Engineer: A proline in one of the target's loops lies against two helices of our 63-residue minibinder. The target is a DUF4399 domain-containing protein from Nitrospinota.

Target sequence: MKKFVQTSLLIPFLFAMGCAAQSGGMAGGEPPKVSAPAPQASVSQPGLTITQPRTMSDVPNEFEVCMDIQGYVVEPAKNGVNAGKGHHHLLVDVGLPADLSQPLAKDEHHIHMGDGSTCKTLKLDNGQHTITAVFAQGNHVPYNPPVTAAITVKVGPAS

Starting binder: MDFLQQFFGFVRVLRRNAAKGDPEVVELYRELKRLEREVRRRGGTPEARREFQQIFDRYYYDD

In silico complex, binder last:
């Protein structure tokens, strides 16, 4: 239940428009729903992002990978195939298959997140690993064109 | 995607994973191959679709 601790780095919106009512807990103000600007330049389609860890970061052998997706709705795989909805898979040290019409495998390199979760704890050996998130339909077949994101992490013993 | 595409696509996935030797995956693959004979003979009957879905769900079951 520690989503705030594990979710994205606390990008402190402490400067919610420079509102000085930081200490008072200003009651009643409109929530600052000004979208946090972390946009990528590309707007070619809705997108999947791995929000943690950051690519090329050092991580311990056990760490959480979290995703955010826009333009789609995350739901459990058991809900079936529903347009614009699906769930995540994580590919560890393997690439997206060339044939996107087939369901993704489930094995030590193909992690299934069929409950509709957006974060998954991985346990990996020391070394550099590539993690690719893939958004799939309820039948575990990726979308076409694929909806993916990838990072590289450096897994090492806890210092 | 139509049933036959899904079915034979999954046969390929399970064949590859069963070759790794996990006994549970090997058993699921054997069940799927038995069902494949019916699918080739009769297509995607309601019974074949239900049996396929049961095998499919067992393979992807988490937790």
């Amino acid at each position: 239940m520690k989503k705030f601790v594990q979710t994205s780095l606390l990008i402190p919106f402490l400067f919610a428009m420079g509102c000085a009512a930081q200490s008072g807990g200003m009651a009643g103000g409109e929530p600052p729903k000004v979208s946090a600007p972390a946009p990528q330049a590309s707007v070619s389609q809705p997108g999947l992002t791995i929000t943690q860890p950051r690519t090329m970061s050092d991580v311990p052998n056990e760490f959480e990978v979290c995703m955010d997706i826009q333009g789609y709705v995350v739901e459990p795989a058991k809900n079936g195939v529903n347009a614009g909805k699906g769930h995540h898979h994580l590919l560890v040290d393997v690439g997206l298959p060339a044939d996107l019409s087939q369901p993704l495998a489930k094995d030590e390199h193909h992690i299934h997140m069929g409950d509709g979760s957006t974060c998954k704890t991985l346990k990996l050996d020391n070394g550099q690993h590539t993690i690719t998130a893939v958004f799939a339909q309820g039948n575990h077949v990726p979308y076409n064109p694929p909806v993916t994101a990838a990072i590289t992490v450096k897994v090492g013993p806890a210092s | 995607m139509d049933f036959l595409q899904q079915f034979f696509g999954f046969v390929r996935v399970l064949r590859r994973n069963a070759a790794k030797g996990d006994p549970e995956v090997v058993e699921l693959y054997r069940e799927l191959k038995r069902l494949e004979r019916e699918v080739r003979r009769r297509g995607g009957t309601p019974e074949a679709r239900r049996e396929f879905q049961q095998i499919f769900d067992r393979y992807y079951y988490d937790d």

How does the binder sit on this site?

Analyst: Binder Val13 and Phe56 rest against that proline, target Pro103, while the binder's C-terminal end reaches target Lys106 and His112. The structures are computed, and every change in binding comes from a model's assessment of the predicted interface, with nothing measured. Each mutation is made on the best design so far, the parent.

Engineer: The first trial takes binder Tyr61 to Arg, in the C-terminal loop. What happens?

Analyst: It gives a predicted gain, and Arg61 joins the parent. Both residues hydrogen-bond to target Lys106 through their own backbone, so the contacts don't explain the improvement.

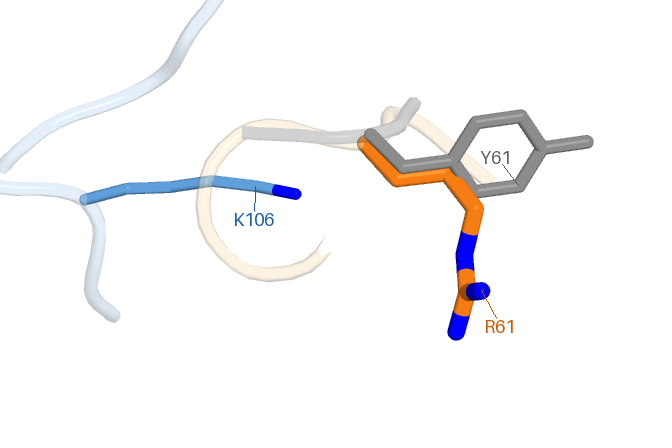
Tyr61 to Arg beside target Lys106, with the old side chain gray, the new one orange and the target blue. In every panel, a dashed line is a polar contact in that particular model; some don't hold up in repeat predictions, and the text doesn't count them.

Engineer: What about Ala19 to Arg, in helix 1?

Analyst: Predicted binding stays about the same, and the parent keeps alanine. Neither residue makes a steady contact with the target, so the added length and charge seem to find no partner.

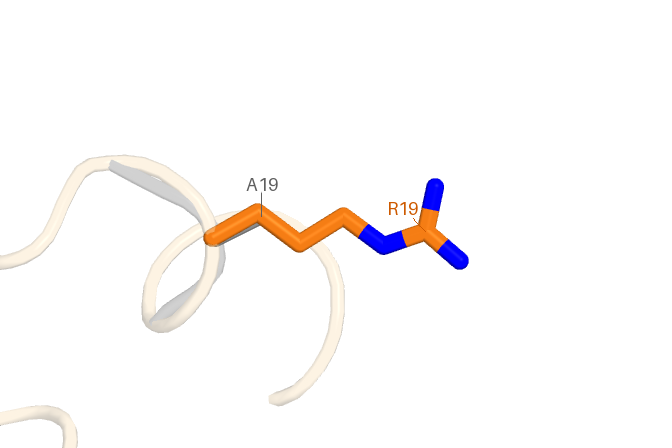
Ala19 to Arg, with the old binder laid onto the new pose and no target residue near enough to draw.

Engineer: And Tyr59 to Asp, in helix 3?

Analyst: That is a large predicted loss, so Tyr59 stays. The tyrosine lies against target Lys106 and hydrogen-bonds to its backbone, whereas the aspartate variant cannot be placed with confidence. An acid near a lysine may look attractive, but aspartate probably lacks the reach and surface to replace the ring.

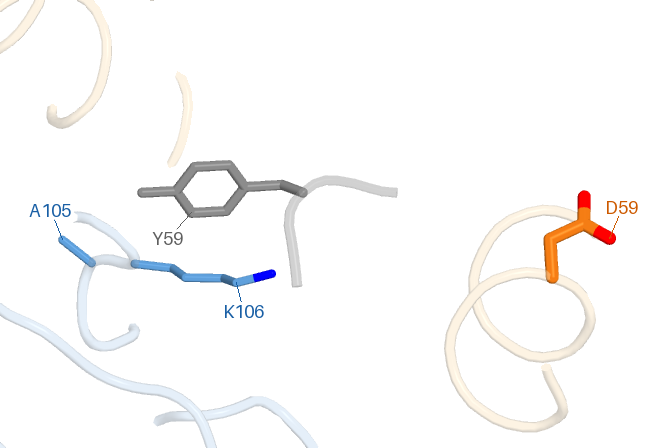
Tyr59 to Asp, laid onto the parent's pose, with target Ala105 and Lys106.

Engineer: How does Phe10 to Leu fare, in helix 1?

Analyst: The predicted loss is large, and the mutation is dropped. Both side chains only graze target Pro103, so direct contacts don't account for it. The larger ring may support the binder's own packing, but that is an inference.

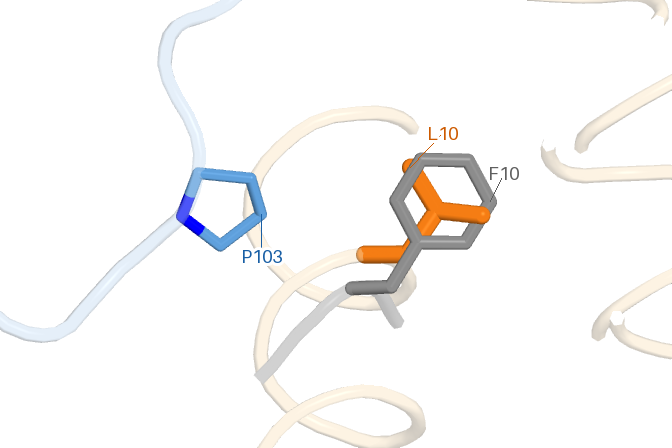
Phe10 to Leu near target Pro103.

Engineer: At the same position, what does Phe10 to Glu do?

Analyst: It also brings a large predicted loss, and Phe10 remains. The parent's light touch on target Pro103 gives way to a complex with no reliable arrangement. If this position is partly buried, a charge would be costly there.

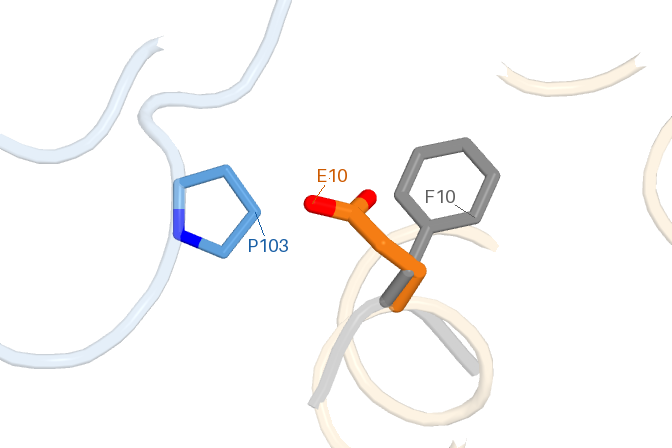
Phe10 to Glu, laid onto the parent's pose, near target Pro103.

Engineer: What comes of Tyr60 to Ser, in helix 3?

Analyst: A large predicted loss, so the tyrosine is kept. Tyr60 packs against target Lys106, His112 and His140, hydrogen-bonds to the backbone of Leu104, and bonds to His112 through its own backbone. With serine, the binder's placement becomes uncertain. Serine has a hydroxyl too, but presumably cannot span that space without the ring.

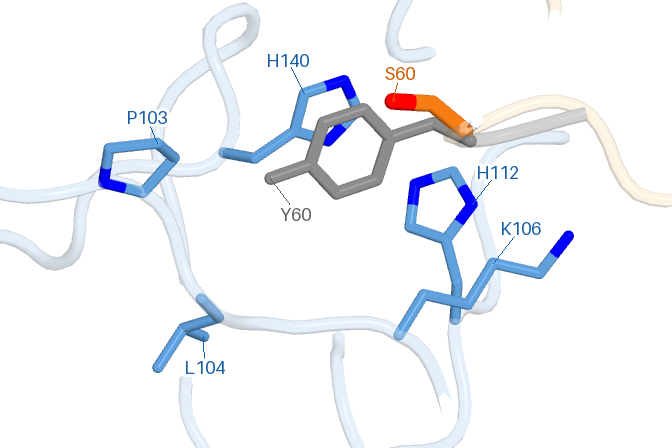
Tyr60 to Ser, laid onto the parent's pose, among target Pro103, Leu104, Lys106, His112 and His140.

Engineer: And Asn17 to Gln, in helix 1?

Analyst: A large predicted gain makes this the new parent. Asparagine only skims target Ala105, Lys106 and Asp107, while glutamine packs against Ala105 and hydrogen-bonds to Asp107. One extra methylene apparently brings the amide within reach. Binder Val13 also picks up a contact with target Gln102.

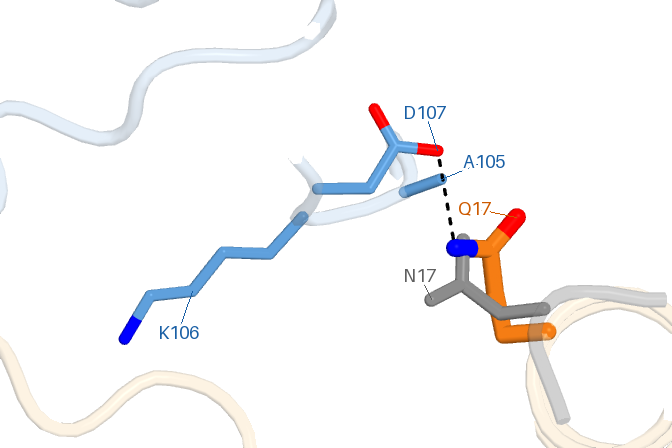
Asn17 to Gln beside target Ala105, Lys106 and Asp107.

Engineer: What does Met1 to Leu do at the N-terminus?

Analyst: It produces a predicted loss, and Met1 stays. Methionine rests on target Val141, but leucine loses that contact and just brushes Ser101. The longer, unbranched side chain probably reaches the valine more easily.

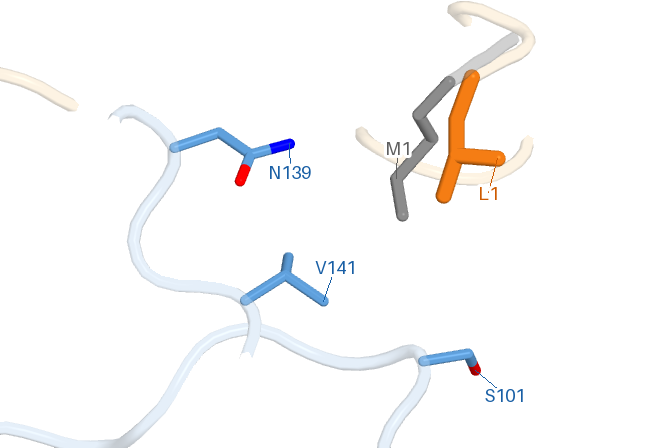
Met1 to Leu with target Ser101, Asn139 and Val141.

Engineer: How about Arg12 to Pro, within helix 1?

Analyst: The prediction is essentially unchanged, so the parent stands. Arginine lies against target Gln102, which proline hardly reaches, while binder Gln17 gains packing against target Asp107. Proline usually strains a helix, though no penalty is evident in this outcome.

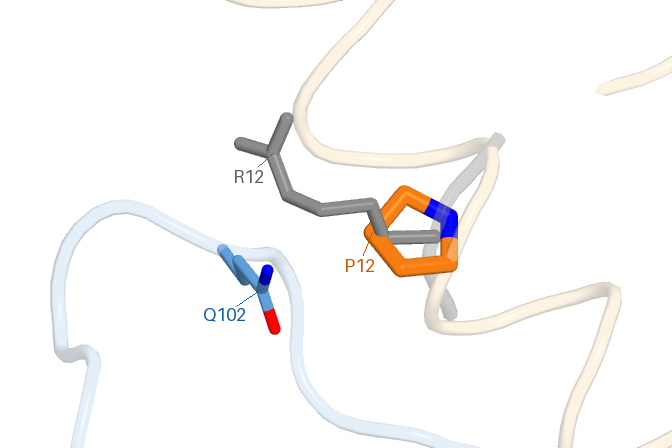
Arg12 to Pro beside target Gln102.

Engineer: What follows from Asp62 to Met, in the C-terminal loop?

Analyst: A large predicted loss follows, and Asp62 is retained. Aspartate forms a salt bridge with target Lys106, packs against and hydrogen-bonds to His112, and bonds to the backbone of Gly114. Methionine offers only a hydrogen bond from its backbone to Lys106. Nearby, a backbone bond to that lysine shifts from binder Arg61 to Tyr60, suggesting that the tail rearranges without its carboxylate.

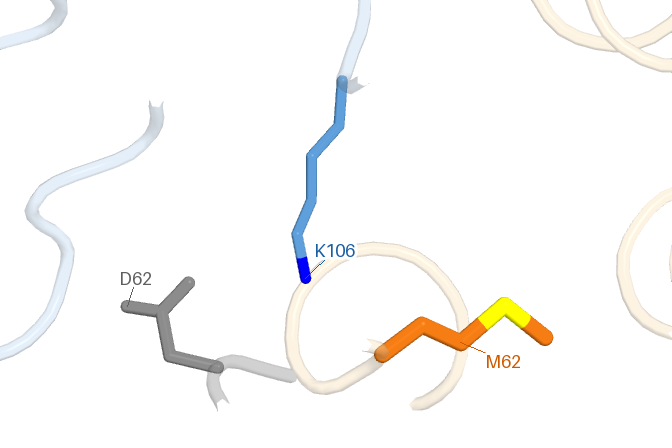
Asp62 to Met near target Lys106, with the old binder laid onto the new pose.

Engineer: And Gln6 to Leu, in helix 1?

Analyst: This trial yields a predicted gain, and Leu6 is carried forward. Glutamine has only a glancing contact with target Asn139, whereas leucine settles against Pro103. A nonpolar side chain likely suits the proline's hydrocarbon ring.

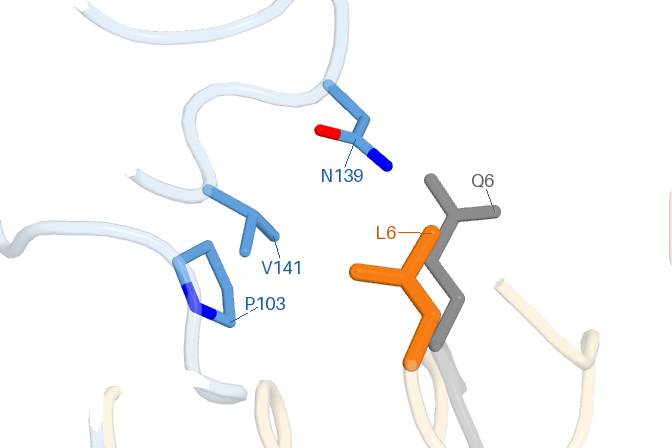
Gln6 to Leu with target Pro103, Asn139 and Val141.

Engineer: What does Arg12 to Ser do in that helix?

Analyst: Predicted binding holds level, and the mutation isn't kept. In this parent, arginine only grazes target Gln102, as does serine, so there seems to be little to lose.

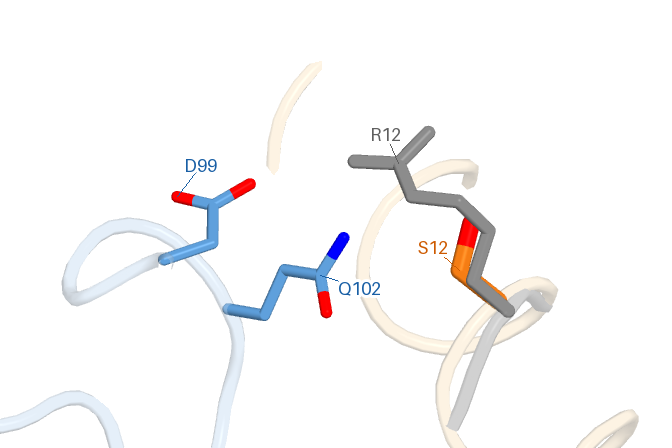
Arg12 to Ser near target Asp99 and Gln102.

Engineer: How does Phe56 to Tyr turn out, in helix 3?

Analyst: There is no clear predicted gain or loss, so Phe56 stays. Both rings sit against target Pro103, Asn139 and His140, and tyrosine adds a hydrogen bond to the backbone of Asn139. That bond may merely repay the cost of taking the hydroxyl out of water.

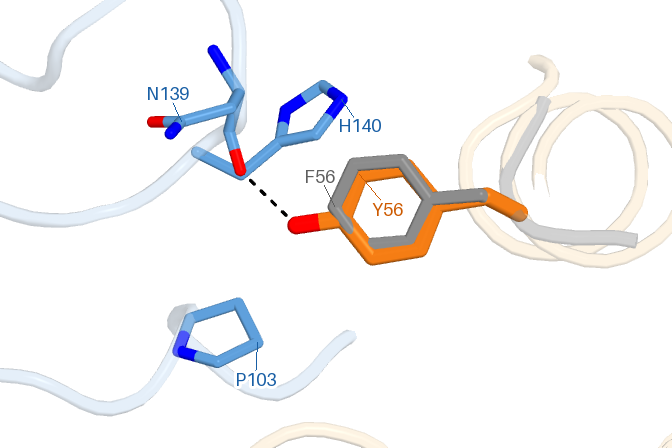
Phe56 to Tyr among target Pro103, Asn139 and His140.

Engineer: What about Phe10 to Trp, in helix 1?

Analyst: It comes out about even in the prediction, and the parent keeps Phe10. Phenylalanine now packs against target Pro103, and tryptophan does too, although binder Val13 loses its contact with that proline. Set beside leucine and glutamate, this suggests that the position needs a large aromatic ring.

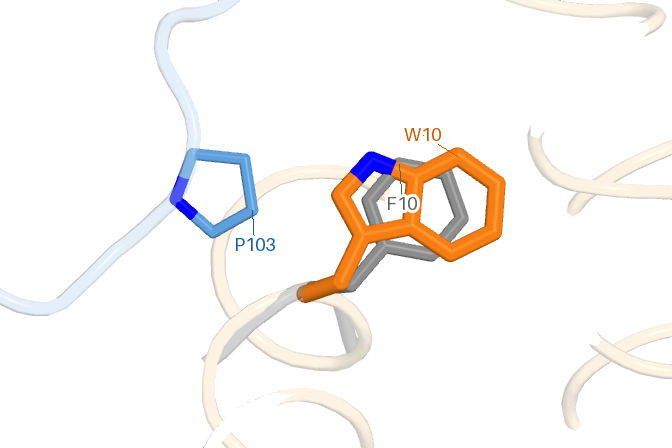
Phe10 to Trp beside target Pro103.

Engineer: And Arg12 to His, in the same helix?

Analyst: Predicted binding barely moves, leaving Arg12 in place. Histidine makes fuller contact with target Gln102 than arginine does here, without evident benefit. As with proline and serine, the side chain at this position appears to matter little.

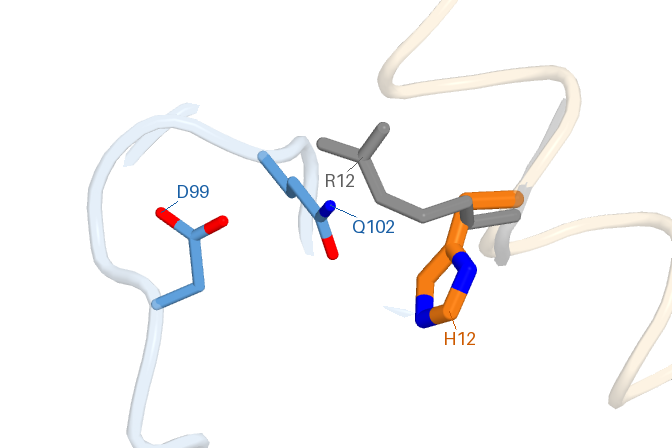
Arg12 to His near target Asp99 and Gln102.

Engineer: What happens with Arg61 to Met, in the C-terminal loop?

Analyst: The predicted effect is neutral, and Arg61 remains. Either residue hydrogen-bonds to target Lys106 through its backbone. Since uncharged methionine does about as well, the earlier gain over tyrosine probably doesn't depend on positive charge.

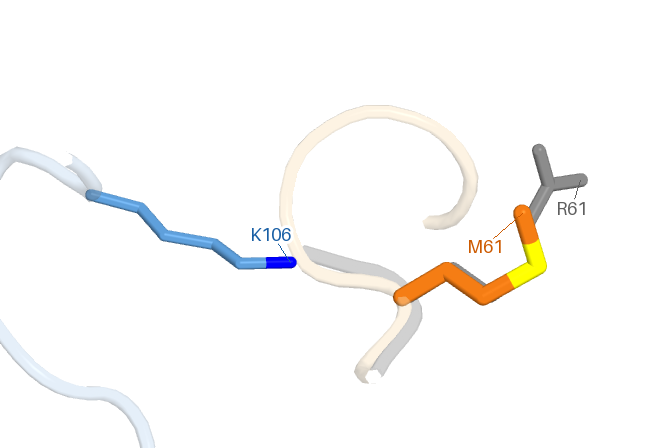
Arg61 to Met beside target Lys106.

Engineer: Which design is best overall?

Analyst: The one combining Tyr61 to Arg, Asn17 to Gln and Gln6 to Leu. It shows a large predicted gain over the start, with a confidently modelled interface.

Its sequence is: MDFLQLFFGFVRVLRRQAAKGDPEVVELYRELKRLEREVRRRGGTPEARREFQQIFDRYYRDD

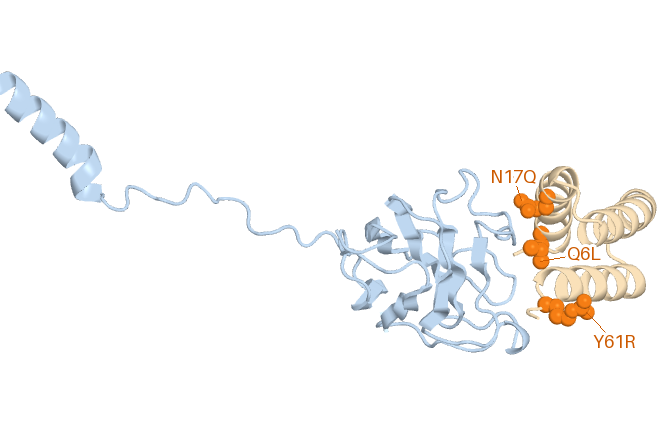
The final complex, with the target pale blue, the binder pale orange and the side chains that differ from the start as orange spheres.

Engineer: So what does this target want from a binder?

Analyst: The predictions favor nonpolar cover around target Pro103, supplied by binder Leu6, Val13 and aromatic rings at positions 10 and 56, with Met1 reaching target Val141. Beside that patch, they favor polar groups with enough reach: binder Gln17 hydrogen-bonds to target Asp107, and binder Lys20 forms a salt bridge with it. At the binder's C-terminal end, they favor tyrosines at 59 and 60 that bond to the target's loop backbone, and aspartate at 62 to meet target His112 and Gly114.

They weigh against short polar replacements for those tyrosines, leucine or glutamate at binder position 10, leucine at 1 and methionine at 62. Position 61 does better with arginine or methionine than with tyrosine, while the mutations tried at 12 and 19 make little predicted difference.